Engineer: The target is the quinol monooxygenase YgiN from Rhizorhabdus, and the binder is a nanobody.

Target sequence: MMGVIARVRIHRDRQADWERIFAERRERVLATEKGTLAYDLLRSQDDPLVYMAVERFTDRDAYLAHRAGSVGHEEMLSCIDGDPDITYLDPVPNCW

Starting nanobody: EVQLQESGGGLVQAGGSLRLSCAASGSISNIDLMGWYRQAPGKQREVVAVIASDGSIYYVDSVKGRFTISRDNAKNTVYLQMNSLKPEDTAVYYCNVERKSRPGKKEWGKGTLVTVSS

Computed backbone of the complex, before any changes:
Amino acid sequence: MMGVIARVRIHRDRQADWERIFAERRERVLATEKGTLAYDLLRSQDDPLVYMAVERFTDRDAYLAHRAGSVGHEEMLSCIDGDPDITYLDPVPNCW
Amino acid sequence: EVQLQESGGGLVQAGGSLRLSCAASGSISNIDLMGWYRQAPGKQREVVAVIASDGSIYYVDSVKGRFTISRDNAKNTVYLQMNSLKPEDTAVYYCNVERKSRPGKKEWGKGTLVTVSS
């Protein structure tokens, strides 16, 4: 198992677009990618323009497959202000 | 901005082989993934193979055992050796890159046509 946390900032007037686009992609990802265990979006309580995508994959190969299948993201990327901050995570034994 | 130049496409008989190349130039820092995708007439663009900077490789099931992806990091070039070609492999083949800092943002080449005659 591996985890990915993507911290993104969204342009001020794009939150509704971002949330809709993410929800549509989440439905597709969870329906089609066997190795994607979680694909969730959370909003920061401290800054309403900041979100965290919380993702879990069965292994590194599953994450590579997810990245390989990520095409047609232009509208989604247009919502993001600047570069995401990506954190890669290993599981802690007995805590997942 | 990155420039991507594909080469090696052409017409080949079924059972034959082709080797595609794609060189990246320009803003090439932080390229993590290099990949080959293809689009047949009337179909959506689909992944063929992807290789990461750490050497990890993904293939779509339909090409496993027939296609081999490789990269030369010093030259920022990705290759696709396509063996045992089938008419179903006929498509425009696109090279792309993805930076580690921008997951999901793929930058694409212009494509090279591969035609496999039966």
């Amino acid at each position: 198992m591996m985890g990915v946390i993507a911290r993104v900032r969204i342009h001020r007037d794009r939150q509704a677009d971002w949330e809709r686009i993410f929800a549509e992609r989440r439905e597709r990802v969870l329906a089609t990618e066997k190795g994607t265990l979680a694909y969730d979006l959370l909003r920061s309580q401290d800054d309403p323009l900041v979100y965290m995508a919380v993702e879990r994959f069965t292994d590194r190969d599953a994450y590579l497959a997810h990245r390989a299948g990520s095409v047609g993201h232009e509208e989604m990327l247009s919502c993001i202000d600047g570069d995401p901050d990506i954190t890669y995570l290993d599981p802690v034994p007995n805590c997942w | 901005e990155v420039q991507l130049q594909e080469s090696g496409g052409g017409l080949v008989q079924a059972g034959g082989s082709l080797r595609l190349s794609c060189a990246a130039s320009g803003s090439i820092s932080n390229i993590d993934l290099m990949g080959w995708y293809r689009q047949a007439p009337g179909k959506q663009r689909e992944v063929v193979a992807v290789i990461a900077s750490d050497g990890s490789i993904y293939y779509v099931d339909s090409v496993k055992g027939r296609f081999t992806i490789s990269r030369d990091n010093a030259k920022n070039t990705v290759y696709l050796q396509m063996n045992s070609l089938k008419p179903e492999d006929t498509a425009v083949y696109y090279c792309n890159v993805e930076r580690k800092s921008r997951p999901g943002k793929k930058e694409w080449g212009k494509g090279t046509l591969v035609t496999v005659s039966s």

Where do they meet?

Analyst: The structures and outcomes here are all computed predictions, not measurements. Numbering runs sequentially along each chain, without an antibody scheme. The target's site includes a helix bearing Leu64, Arg67 and Ala68, then Val71, Leu77 and Asp83, and a strand bearing Ile86 and Tyr88. The nanobody's CDR1 and CDR2 face the helix, its framework meets Ala68 and Val71, and CDR3 reaches from the helix to the strand.

Engineer: Call the best design so far the parent. How does Asp32Leu in the nanobody compare with it?

Analyst: The mutant probably underperforms by a wide margin. Asp32 in CDR1 forms a salt bridge with the target's Arg67, whereas leucine only grazes the target's Tyr88. The neighbouring Leu33 also loses contact with target Leu64. Leucine cannot pair with a charge, which may explain the drop.

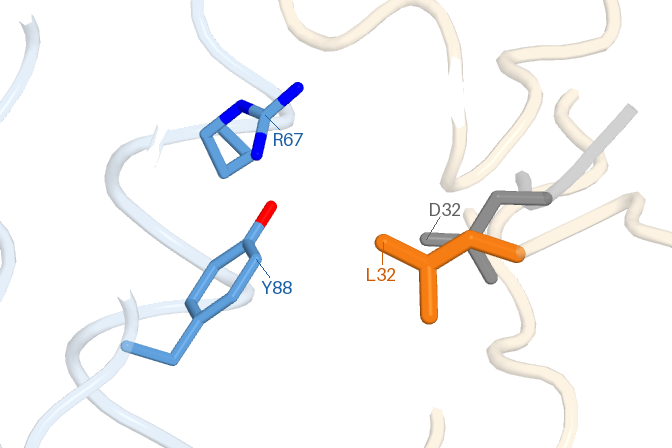
Asp32Leu, with the old side chain in gray, the new one in orange, and target residues Arg67 and Tyr88 in blue. These views use one predicted model apiece and draw its polar contacts as dashes; the text goes by what most predictions agree on, which may be fewer bonds.

Engineer: What happens to affinity with Lys100Arg?

Analyst: Predicted affinity rises, and this mutant becomes the parent. Both residues rest against the target's Tyr88 from CDR3, but arginine adds a hydrogen bond to it through its own backbone. Its flat guanidinium group may settle the loop against the aromatic ring, apparently outweighing the like charge of target Arg60 nearby.

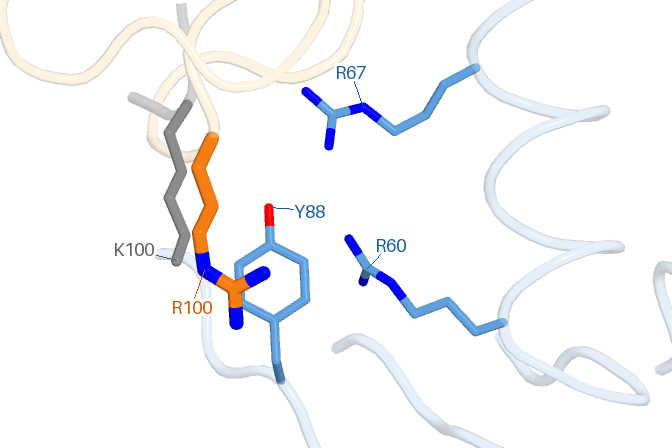
Lys100Arg with the target's Arg60, Arg67 and Tyr88.

Engineer: What does Tyr58Asp do to binding?

Analyst: Decline is the prediction. Tyr58 in CDR2 covers Leu64, Ala65 and Ala68 on the target helix, while aspartate reaches only Leu64. A short, charged side chain seems a poor partner for this nonpolar patch.

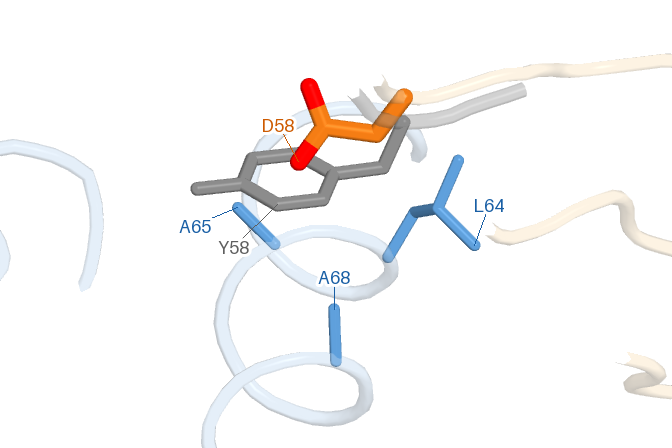
Tyr58Asp with the target's Leu64, Ala65 and Ala68.

Engineer: What's the verdict on Asp32Tyr, Ala52Phe and Asp54Gly together?

Analyst: Unfavorable, with much weaker binding expected. In this parent, Asp32 only brushes target Arg60, Ala52 in CDR2 lightly touches target Arg60 and Leu64, and Asp54 forms a salt bridge with that arginine. The mutant cannot be placed reliably on the target. Added bulk and lost negative charge are plausible causes, but no single replacement can be blamed.

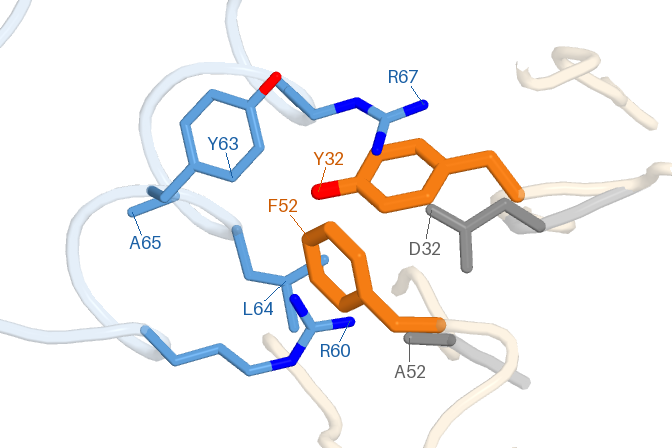
Asp32Tyr and Ala52Phe, overlaid on the parent's pose, with the target's Arg60, Tyr63, Leu64, Ala65 and Arg67.

Engineer: How would Ser56Arg affect complex formation?

Analyst: Complex formation is predicted to be favored, so Arg56 joins Arg100 in the parent. Serine at this CDR2 position hardly reaches the target's Arg60, Asp61 and Leu64. Arginine is long enough to form a salt bridge with Asp61 and lie against Arg60, which likely more than repays the repulsion between the arginines.

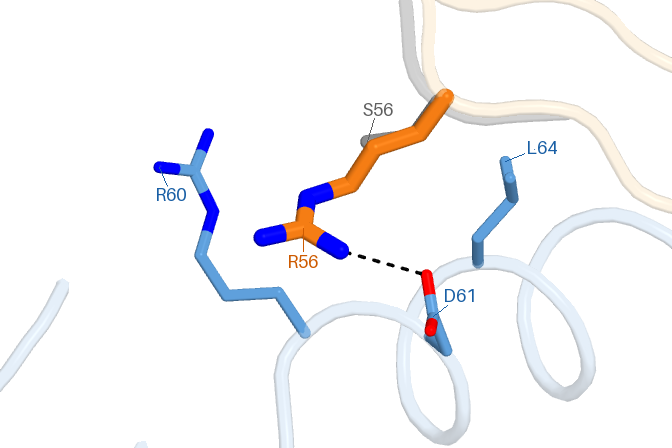
Ser56Arg with the target's Arg60, Asp61 and Leu64.

Engineer: How does Arg56Phe measure against that parent?

Analyst: It probably falls far short. Phenylalanine contacts the target's Asp61, Leu64 and Ala65, but the salt bridge is gone, and the binder's Tyr58 loses its hold on Leu64. This suggests that charge pairing matters more here than bulk.

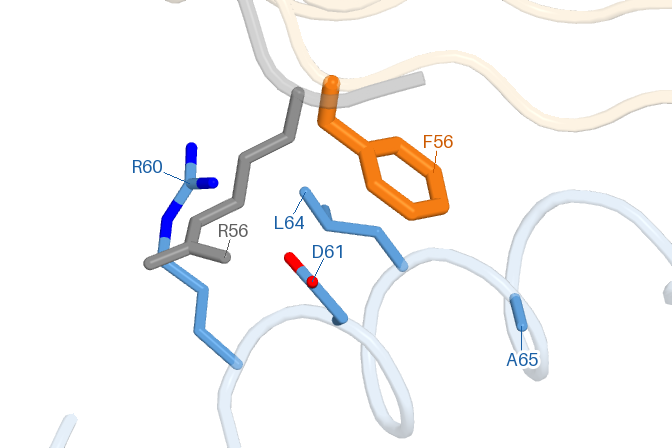
Arg56Phe with the target's Arg60, Asp61, Leu64 and Ala65.

Engineer: What does Arg100Ala do to affinity?

Analyst: Modelled affinity falls. Alanine only skims the target's Arg67 and Tyr88, giving up both the packing and the backbone hydrogen bond to Tyr88. The binder's Arg99 also loses its backbone hydrogen bond to Arg67, so the side chain at 100 may help position the surrounding main chain.

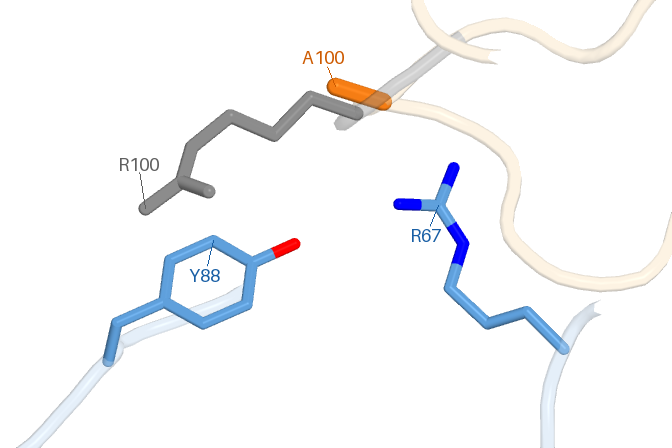
Arg100Ala with the target's Arg67 and Tyr88.

Engineer: Briefly, what follows from combining Arg56Gln, Tyr58Asp and Arg102Val?

Analyst: A steep predicted decline. Gln56 hydrogen-bonds to the target's Asp61 and the backbone of Arg60, but forms no salt bridge. Asp58 again reaches only target Leu64. In CDR3, Val102 keeps contact with target Pro84 but loses the salt bridge to Asp83. The new hydrogen bonds apparently cannot cover these losses, though the individual costs are unclear.

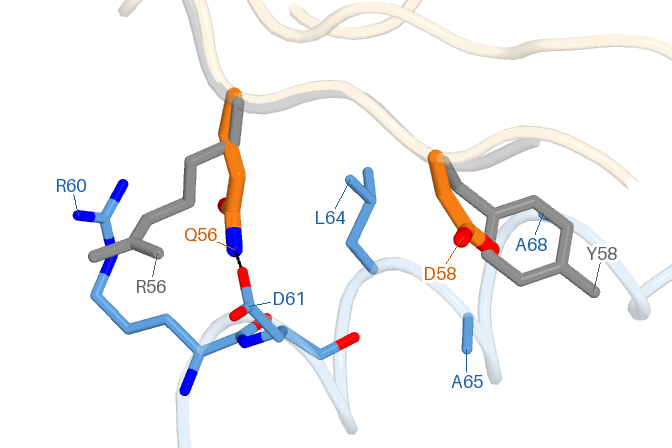
Arg56Gln and Tyr58Asp with the target's Arg60, Asp61, Leu64, Ala65 and Ala68.

Engineer: What's the binding verdict on Arg100Leu?

Analyst: Unfavorable: weaker computed binding. Where arginine holds the target's Tyr88, leucine finds no lasting contact, and the backbone bond from binder Arg99 to target Arg67 disappears again. Hydrophobic bulk does not appear to substitute for arginine.

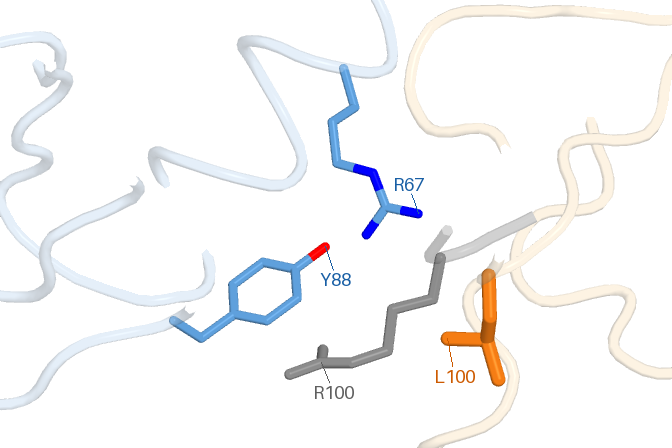
Arg100Leu with the target's Arg67 and Tyr88.

Engineer: What is the outlook for the complex with Tyr58Glu?

Analyst: Its formation is predicted to be disfavored. Glutamate keeps tyrosine's contacts with target Leu64 and Ala65 but misses Ala68. The binder's Tyr37 and Val47 also stop packing against Ala68, and its Asp32 loses a salt bridge to target Arg67. As with aspartate, an acid seems ill suited to this patch.

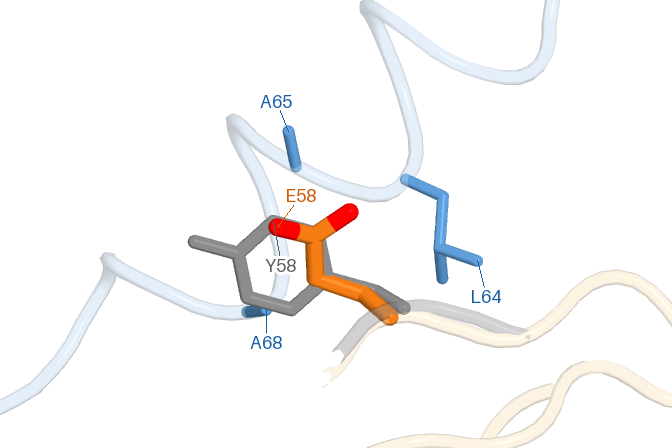
Tyr58Glu with the target's Leu64, Ala65 and Ala68.

Engineer: How does Pro103Glu compare with the parent?

Analyst: It probably does worse. Pro103 in CDR3 sits against the target's Ile86. Glutamate instead meets target Tyr63 and comes close to the negative charge of Glu55, while binder Arg100 stops packing against target Tyr88. Repulsion and the loss of proline's rigidity could both contribute.

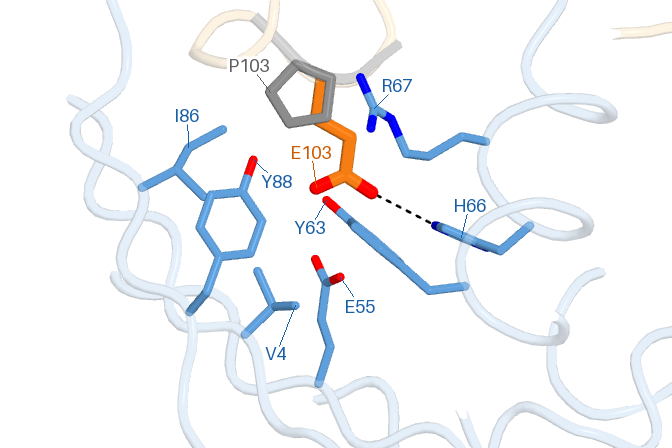
Pro103Glu with target residues including Glu55, Tyr63, Ile86 and Tyr88.

Engineer: How does affinity respond to Arg100Ile?

Analyst: It is expected to fall. Isoleucine makes only glancing contact with the target's Arg67 and Tyr88, and the backbone hydrogen bonds from binder positions 99 and 100 are lost. Like alanine and leucine, it seems unable to hold the loop as arginine does.

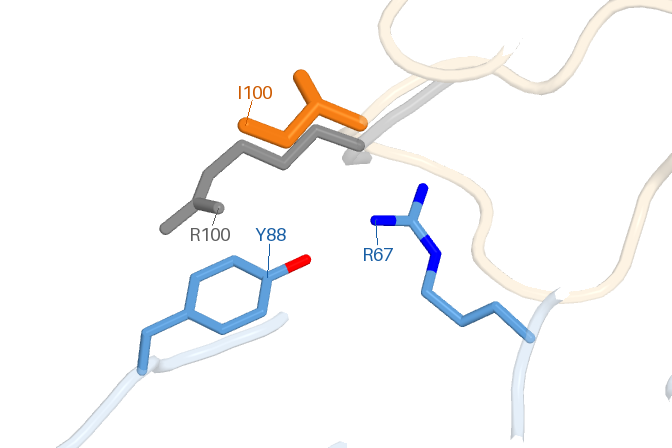
Arg100Ile with the target's Arg67 and Tyr88.

Engineer: Sum up the effect of Arg100Lys, Ser101Glu and Gly104Val together.

Analyst: A large decline in predicted binding. Val104 engages the target's His73 and Leu77, which glycine hardly reaches, and its backbone hydrogen-bonds to His73. But Lys100 only brushes target Tyr88, and Glu101, like the serine before it, stays on the fringe near target Pro84. A gain in one part of CDR3 may come at the expense of another, although these replacements cannot be judged separately.

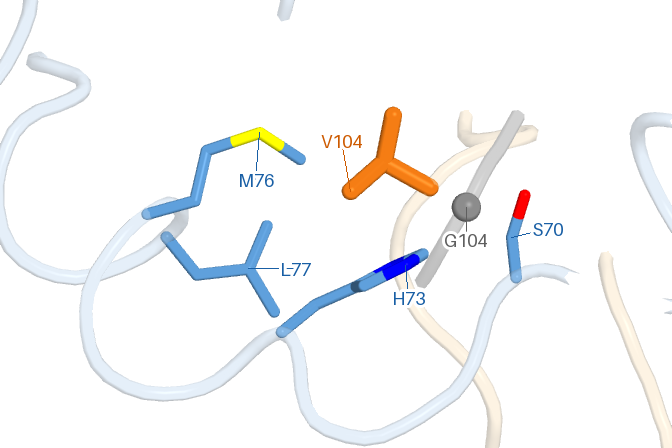
Gly104Val with the target's Ser70, His73, Met76 and Leu77.

Engineer: And the verdict on Glu98Tyr?

Analyst: Unfavorable, with far weaker modelled binding. Glu98 in CDR3 forms a salt bridge with the target's Arg67, whereas tyrosine merely lies against it. The nanobody shifts, its Asp32 switches from Arg67 to target Arg60, and its Tyr37 loses a hydrogen bond to the backbone of target Ala68. The Glu98 salt bridge therefore looks like an anchor for the whole pose.

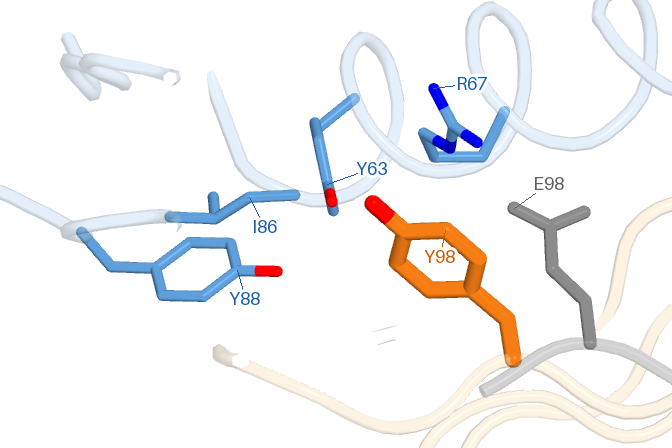
Glu98Tyr with the target's Tyr63, Arg67, Ile86 and Tyr88.

Engineer: How would Tyr58Leu, Ser101Tyr and Lys105Tyr together affect complex formation?

Analyst: It is predicted to be favored, and all three pass into the parent. Leu58 covers the target's Leu64, Ala65 and Ala68, as tyrosine does. Tyr101 packs against target Ile86 and Tyr88, where serine offers little, and Tyr105 keeps lysine's contact with target Leu77 while adding Pro84. Broader nonpolar coverage is a likely reason, but the credit belongs to the set.

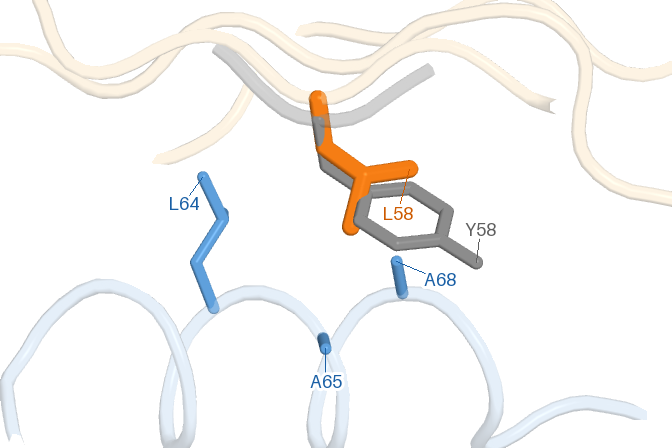
Tyr58Leu with the target's Leu64, Ala65 and Ala68.

Engineer: How does Lys106Ser fare against this parent?

Analyst: It probably underperforms. Lys106 in CDR3 hydrogen-bonds to the backbone of target Arg67 and leans on Val71. Serine, presumably too short, keeps no stable contact. Arg67 also loses its salt bridge with binder Asp32 and its hydrogen bond with the backbone of binder Arg99.

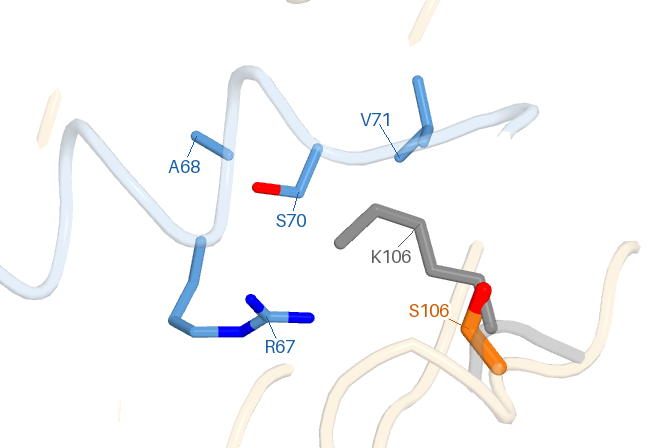
Lys106Ser with the target's Arg67, Ala68, Ser70 and Val71.

Engineer: Which design comes out best overall?

Analyst: The one carrying Ser56Arg, Tyr58Leu, Lys100Arg, Ser101Tyr and Lys105Tyr. It is predicted to bind far better than the starting nanobody, and its interface is modelled with confidence.

Final sequence: EVQLQESGGGLVQAGGSLRLSCAASGSISNIDLMGWYRQAPGKQREVVAVIASDGRILYVDSVKGRFTISRDNAKNTVYLQMNSLKPEDTAVYYCNVERRYRPGYKEWGKGTLVTVSS

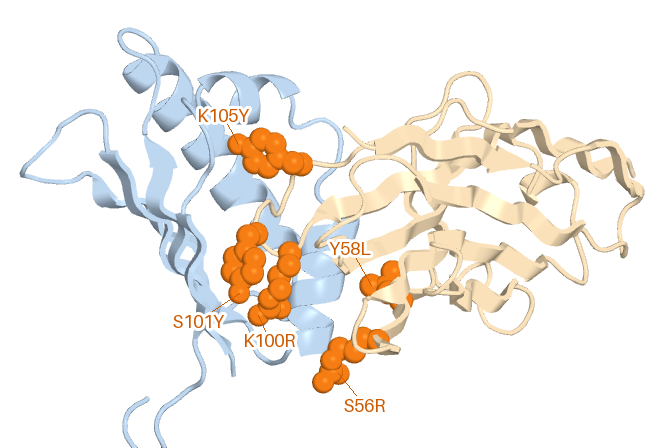
The whole final complex, with the target in pale blue, the binder in pale orange, and side chains that differ from the start as orange spheres.

Engineer: So what does this target want from a binder?

Analyst: The predictions favor matched charges around a nonpolar contact surface. The target's Arg67 is the hub, pairing with the binder's acidic Glu98 and, less consistently, Asp32, while the long side chain of binder Lys106 reaches its backbone. Arginine is preferred at binder position 56, opposite target Asp61, and at 100, against target Tyr88. Binder Arg102 pairs with target Asp83, though its contribution is not isolated.

For packing, they favor leucine or tyrosine at binder position 58 over the target's Leu64, Ala65 and Ala68, and proline at 103 against target Ile86. Tyrosines at 101 and 105 are supported only as a set with Leu58.

They argue against acids at 58 or 103, phenylalanine at 56, aliphatic residues at 100, a short side chain at 106, and trading the acids at 32 or 98 for bulky, uncharged residues.